User: An arginine on a helix of tRNA (cytidine(34)-2'-O)-methyltransferase meets two acidic side chains and a tyrosine from a 92-residue minibinder. What surrounds it?

Target sequence: MLNIVLYEPEIPPNTGNIIRLCANTGFRLHIIEPMGFAWDDKRLRRAGLDYHEFTAVTRHHDYRAFLEAENPQRLFALTTKGTPAHSAVSYQDGDYLMFGPETRGLPASILDALPAEQKIRIPMVPDSRSMNLSNAVSVVVYEAWRQLGYPGAVLRD

Starting binder: SEELEEELEELLRETSEDLIALFKRNPVPGYERIIEWLRRAARGELTKEELKRRIRRYIREKAPDATDDAVDYAVELGEEFMDAVEEARRRH

Predicted starting complex, target first:
């Protein structure tokens, strides 16, 4: 079971896309609160979600609560400050892949506590604009899922 | 009608709150200008496309270090606001 972690997400459509992505791929989804938006009927619709999809997400009060509840053995941070490409990691069952808020990325206190090889980045051409959060999650999800042989997928021949 | 005006004011309030929340940690100086543009657009004084262009240009000028996700979402909020205004007008 692979795990996606959104640290204090700020933009409802990105979160909605990621919830559906995790449902489609069998990844577990964790949100570390606070979110930058309230979950009411209107904002759920803006995210493209029904109530069942939202309630399937595991929420944690803060980063410490997440660490205590999940006790991740391997926690990777997606950051532009990372050195290994996301594809250079050999992913394992039970890995946690963490993404920062859209407007500011992960806090330095979190990044500084992680080993350098667990701070990873998606390669991009030089001088490119920042990658959309839901796109970044999709790229990493499918690389990790591919490496494990697409467990749980229906593969047609 | 009075029901339409109440709905338009609620839409404006909700969109304004969403914009303020988006810029909570990366403020856009003078963002009340964007709120006034929403109000003018609801009155038919700006088109949806003109509103979107004004929002994008303003944020890029006033908060040049805002991420592309933040700018794009602010523009999307303006677009969704106008779509909801148009839908409300069709129902009334």
């Amino acid at each position: 079971m692979l795990n996606i972690v959104l640290y204090e997400p700020e933009i409802p459509p990105n979160t909605g896309n990621i919830i559906r992505l995790c449902a489609n791929t069998g990844f577990r989804l964790h949100i570390i609160e606070p979110m930058g938006f309230a979950w009411d009927d209107k904002r759920l619709r803006r995210a493209g979600l029904d109530y069942h999809e939202f309630t399937a997400v595991t929420r944690h009060h803060d980063y410490r609560a997440f660490l205590e509840a999940e006790n991740p053995q391997r926690l990777f941070a997606l950051t532009t400050k990372g050195t290994p490409a996301h594809s250079a990691v050999s992913y394992q069952d039970g890995d946690y892949l963490m993404f920062g808020p859209e407007t500011r990325g992960l806090p330095a206190s979190i990044l500084d506590a992680l080993p350098a090889e667990q701070k990873i980045r998606i390669p991009m051409v030089p001088d490119s604009r920042s990658m959309n959060l839901s796109n970044a999650v999709s790229v990493v999800v499918y690389e990790a899922w591919r490496q494990l042989g697409y467990p749980g997928a229906v593969l047609r021949d | 009608s009075e029901e339409l005006e109440e709905e338009l004011e609620e839409l404006l309030r909700e969109t304004s709150e969403d914009l303020i929340a988006l810029f909570k940690r990366n403020p856009v100086p003078g963002y009340e200008r964007i709120i006034e543009w929403l109000r003018r657009a609801a009155r038919g004084e700006l088109t949806k496309e003109e509103l979107k262009r004004r929002i994008r240009r303003y944020i890029r000028e006033k908060a040049p270090d805002a991420t592309d996700d933040a700018v794009d979402y602010a523009v999307e909020l303006g677009e969704e606001f106008m779509d909801a205004v148009e839908e409300a007008r069709r129902r009334h």

Advisor: That is the target's R46, part of a basic patch with K42 and R43. Binder E14 and D18 on helix 1 and E80 on helix 4 form salt bridges with the patch, while binder Y73 rests against target I11, P12, P13 and R46. Binder T67, D68 and D69 meet the target loops around E102 and S130. All structures and shifts in binding described here come from computation, with no measurement behind them.

User: What happens with R25Q and Y73D?

Advisor: This mutant ranks far lower than the start, which is kept. Binder R25, on helix 1, originally lies against target R104 despite their shared charge, and Y73 covers a largely nonpolar surface. The mutant cannot be placed reliably, so its contacts are unknown. A short, charged aspartate is probably a poor substitute for a ring against isoleucine and prolines, but either change could contribute.

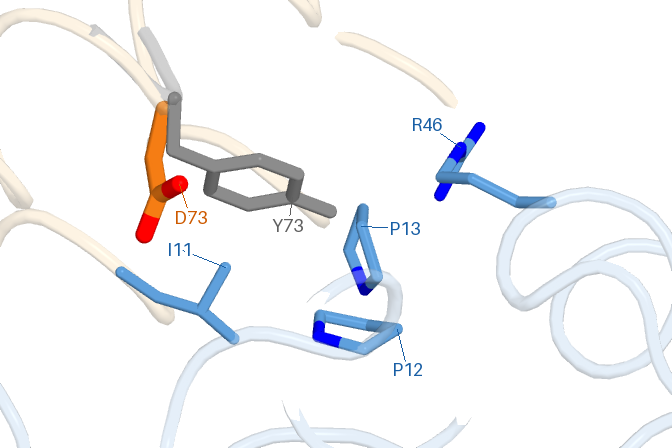
Y73D is overlaid on the earlier pose, with the old side chain gray, the new one orange, and target I11, P12, P13 and R46 blue. Dashes in these pictures mark polar contacts in a single prediction; some don't hold up in repeat predictions, and the text doesn't count them.

User: How about E76L with A84D?

Advisor: The pair is superior by the score and is carried forward. Both sit on helix 4. Position 76 only grazes target P13 before and after, while D84 gains a marginal contact with target K42. Leucine may suit the nearby proline, and aspartate the basic patch, but such light contacts do not settle which helps.

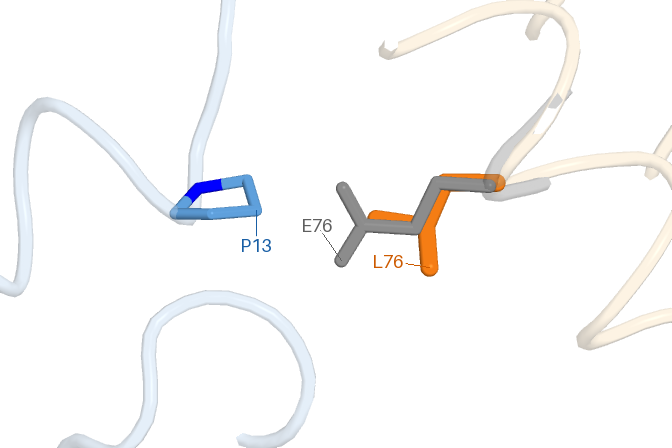
E76L is shown beside target P13.

User: And E80D?

Advisor: It ranks about level with the best design so far, so E80 stays. The shorter aspartate keeps the salt bridge to target R46 but no longer lies against that side chain, and binder T67 loses its packing with target T103. Neither loss seems costly here.

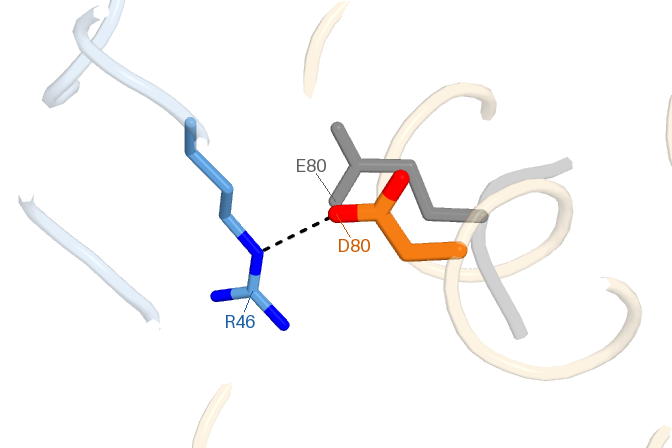
E80D is shown with target R46.

User: What does L22A do?

Advisor: It is computed to be unfavorable, and leucine is retained. In this comparison both side chains, on helix 1, merely brush target T103, so the direct contact explains little. Nearby, however, binder R25 loses its packing against target E10, as does binder N26 against T103. Leucine's bulk may help hold these neighbors in place.

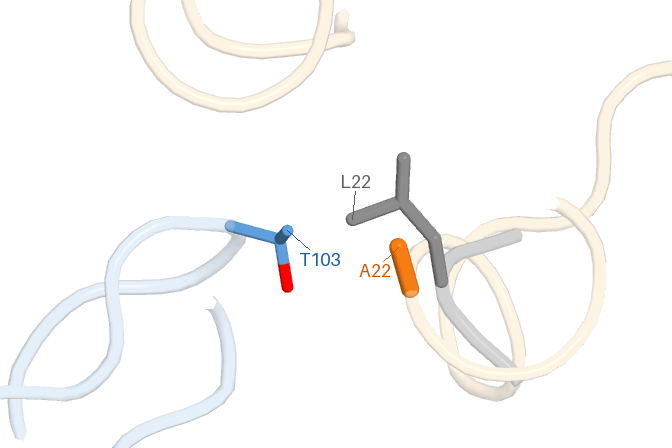
L22A appears next to target T103.

User: What about T67I together with A70L?

Advisor: The score is essentially unchanged, and neither is adopted. In the loop before helix 4, binder T67 hydrogen-bonds to the backbone of target E102 and touches T103 and S130. Isoleucine cannot make that bond and instead leans on E102 and T103, while L70 on helix 4 turns a glancing contact with T103 into packing. Elsewhere, the shifts include a new hydrogen bond from binder N26 to T103 and lost salt bridges to target R46 and E10. The gains and losses may cancel.

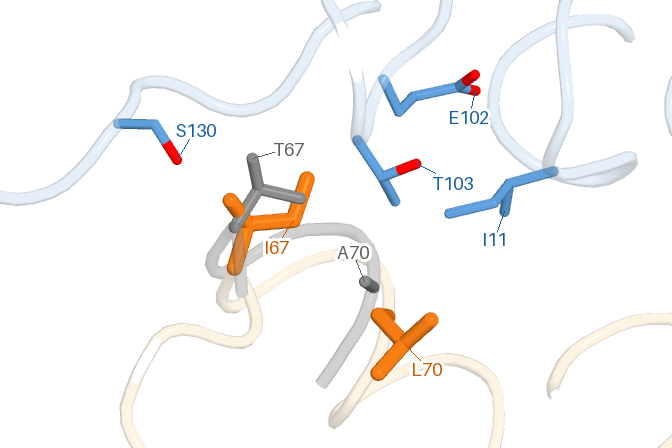
T67I and A70L are shown among target I11, E102, T103 and S130.

User: How does D18L fare?

Advisor: It is computed to be roughly neutral, and D18 remains. Aspartate bridges to target R43 and R46, whereas leucine hardly reaches R43. Binder N26 again gains a hydrogen bond to target T103, and binder R25 loses its hold on target E10. The bridges from D18 may be worth little overall, as is common when charges can be solvated by water instead.

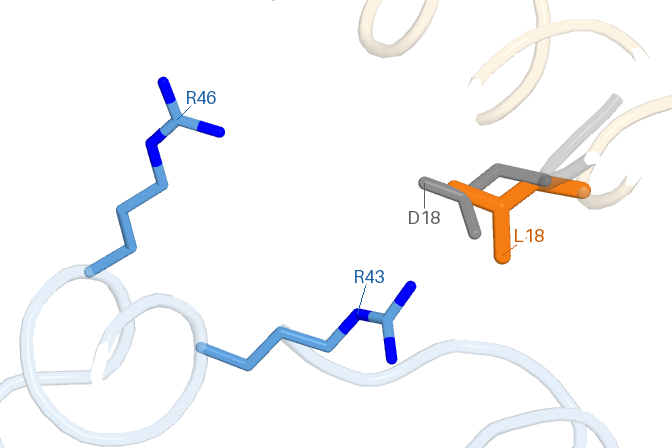
D18L is drawn with target R43 and R46.

User: And R25N with D84T?

Advisor: This mutant ranks higher and becomes the best design so far. Binder R25 forms salt bridges with target E8 and E10 but also brings positive charge close to target R104. Asparagine gives up the bridges and settles against R104, while T84 loses the faint contact with target K42. Relief of repulsion is a plausible reason, though the two changes are not tested separately.

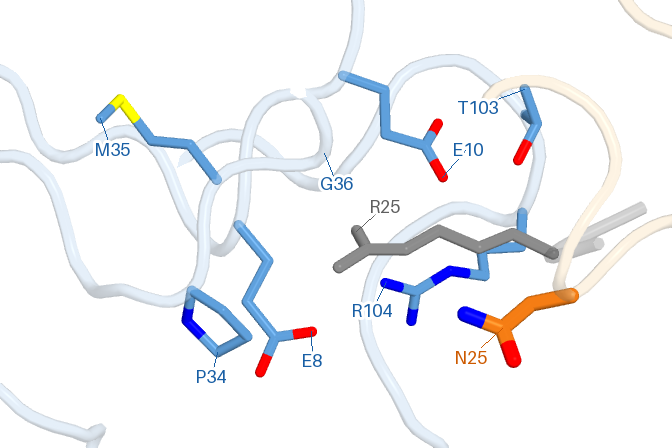
R25N is shown near target E8, E10, T103 and R104.

User: What comes of N25R plus E80F?

Advisor: It is far inferior by the score, so both changes are dropped. The restored arginine touches target E10 and again sits near the like charge of R104. Phenylalanine scarcely contacts target R46, where glutamate has both packing and a salt bridge. Binder Y73 also loses its hydrogen bond and packing with R46, and binder N26 its bond to the backbone of target T103. The cost could arise in either region or both.

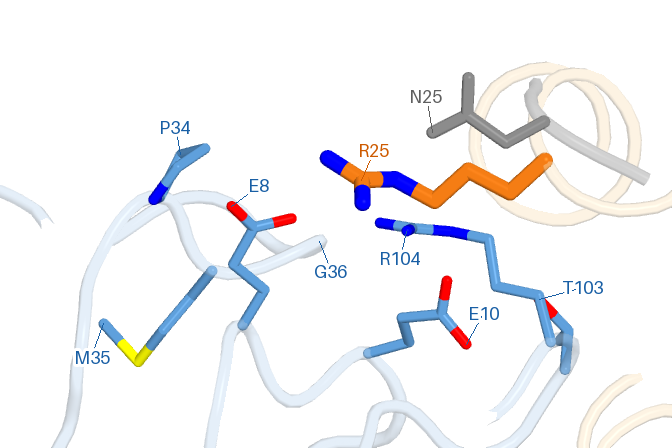
N25R is pictured with target E8, E10, T103 and R104.

User: What about L76F and E80G?

Advisor: The combination ranks lower and is set aside. Binder F76 reaches target A47, but G80 makes no lasting contact, and target R46 also loses its interactions with binder D18 and Y73. New salt bridges from binder E14 to R46 and from binder E17 to target R43 apparently do not compensate. Glycine may also loosen helix 4, although the phenylalanine could share the blame.

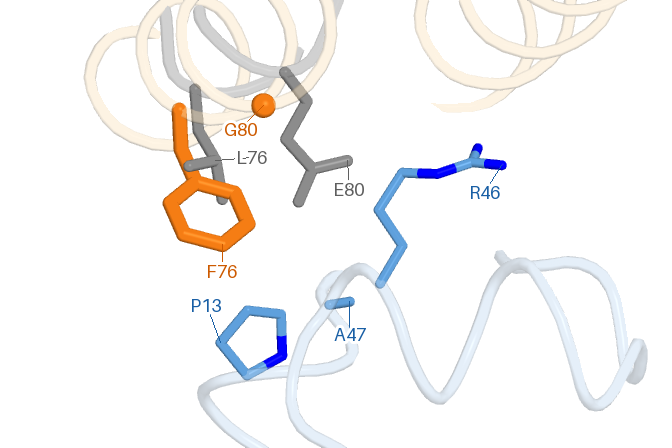
L76F and E80G are shown with target P13, R46 and A47.

User: How do E14Q and L22M compare?

Advisor: Together they are computed to be strongly unfavorable, and neither is kept. Neutral glutamine replaces the salt bridge to target K42 with a passing touch. Methionine lies against target I11, as leucine does in the best design so far. The lost charge pair is the more visible explanation, but the more flexible methionine may carry its own cost.

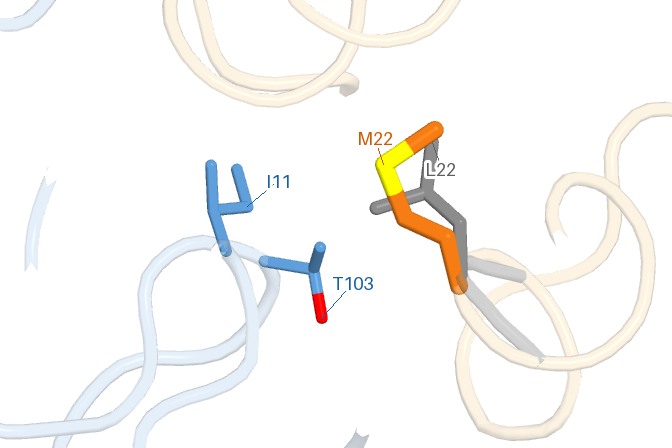
L22M is drawn beside target I11 and T103.

User: And E9R with P27K?

Advisor: This mutant ranks far below the best design so far, which stands. Neither position 9 on helix 1 nor position 27 in the following loop has a stable target contact, before or after. Binder N25 trades its packing against target R104 for a hydrogen bond to target E10, and binder N26 loses its bond to the backbone of target T103. The effect may be indirect: removing proline could relax the loop, and added positive charge could be unwelcome near an arginine-rich site.

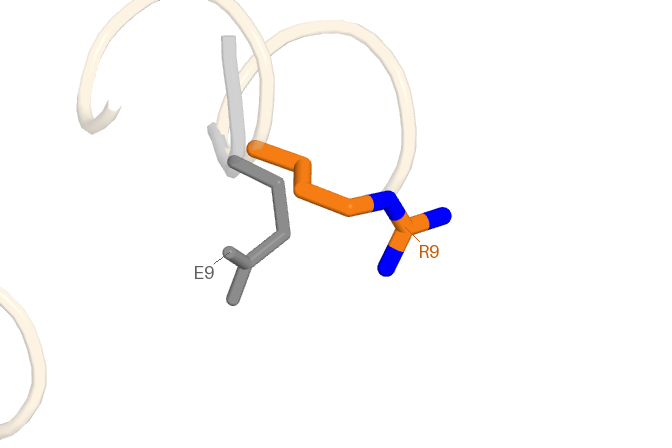
E9R is shown with no target residue close enough to draw.

User: What do A66L and D69T give?

Advisor: They give a mutant much inferior by the score, and it is not carried on. Loop position 66 stays out of regular contact either way. Binder D69, on helix 4, hydrogen-bonds to target N14, N132 and the backbone of L133, while threonine retains only packing against target E102. The binder shifts its pose, and its T67 loses the bond to the E102 backbone. Losing the aspartate's polar network is the likely cause, though A66L is not ruled out.

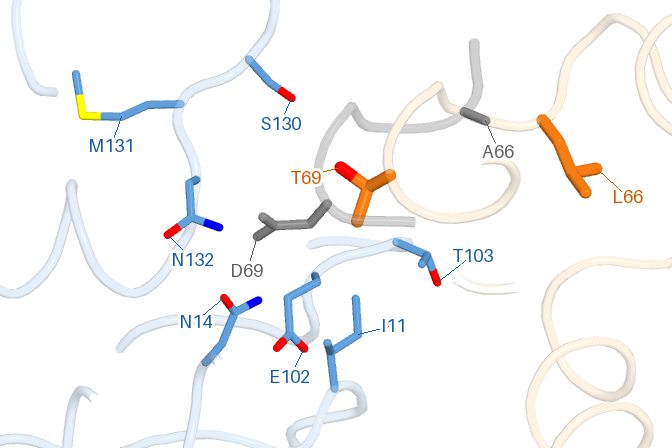
D69T and A66L appear with target residues including N14, E102, S130 and N132.

User: What about E80Y?

Advisor: The ranking barely moves, so glutamate stays. Tyrosine gives up the salt bridge but still lies against target R46, while binder Y73 stops packing there. Taken with E80D, this suggests that either charge pairing or good packing against R46 can suffice. The phenylalanine and glycine in the paired mutants provide neither.

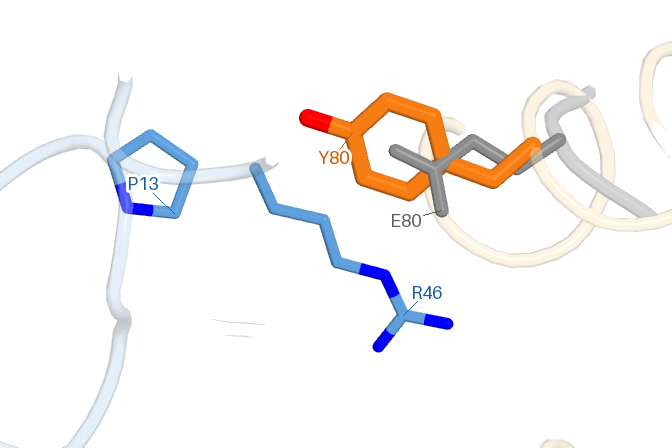
E80Y is shown with target P13 and R46.

User: How does N26A do?

Advisor: The change is computed to be favorable and joins the best design so far. This loop residue loses its hydrogen bond to the backbone of target T103 but remains nestled against that threonine. Binder N25 now bonds to T103 through its own backbone and also gains a hydrogen bond to target E10. The smaller side chain may let the end of helix 1 seat better.

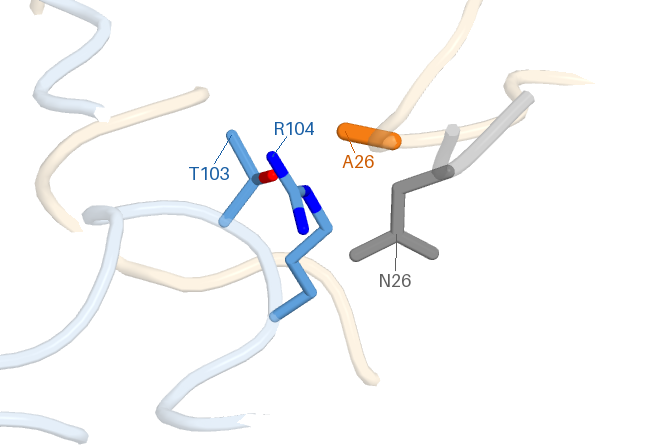
N26A is drawn near target T103 and R104.

User: And N25S with Y73M?

Advisor: That mutant ranks far lower, so N25 and Y73 remain. It has no dependable pose from which to read new contacts. Serine may be too short to reproduce asparagine's contacts with target E10 and R104. Methionine lacks both the ring that covers target I11, P12 and P13 and the hydroxyl suited to bonding with R46. Both mutants that replace Y73 lose a clear pose, but both also alter position 25, so the tyrosine's role is an inference.

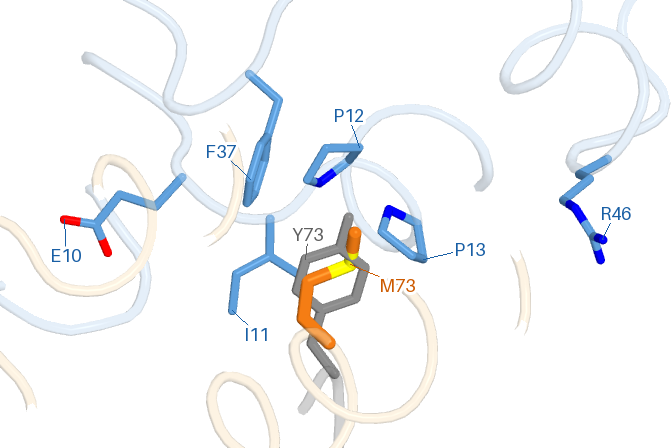
Y73M is shown with target residues including I11, P12, P13 and R46.

User: Which design is best overall?

Advisor: It is the one carrying R25N, N26A, E76L and A84T. It ranks far higher than the start, and its interface is predicted with confidence.

Final binder: SEELEEELEELLRETSEDLIALFKNAPVPGYERIIEWLRRAARGELTKEELKRRIRRYIREKAPDATDDAVDYAVLLGEEFMDTVEEARRRH

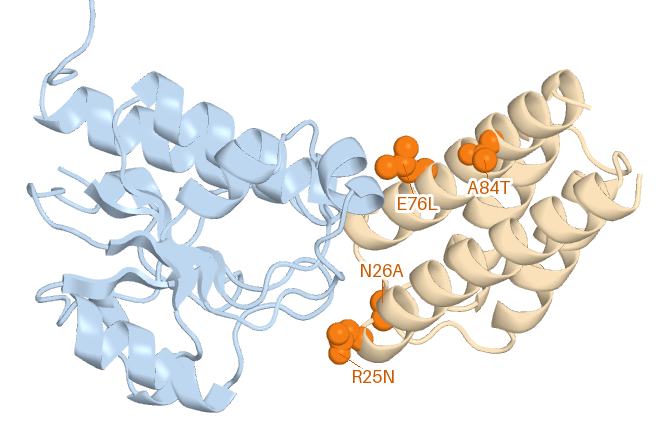
The final complex shows the target in pale blue and the binder in pale orange, with side chains that differ from the start as orange spheres.

User: What does this target want from a binder?

Advisor: The predictions favor a helix 4 with tyrosine at 73, spanning target I11, P12, P13 and R46, and aspartate at 69, bonding to target N14, N132 and the L133 backbone. They also favor an acid at binder position 14, opposite target K42, although the evidence for all three comes from paired changes. Binder position 80 accepts glutamate, aspartate or tyrosine against R46, and position 18 tolerates losing its charge. Binder D68 pairs with target R129 but is never varied.

Near target T103 and R104, the favored binder has a bulky leucine at 22, a neutral asparagine at 25 and a small alanine at 26. The predictions argue against trimming L22 to alanine and, more tentatively, against adding positive charge at 9, 25 or 27, leaving position 80 disengaged from R46, or giving up D69 or Y73.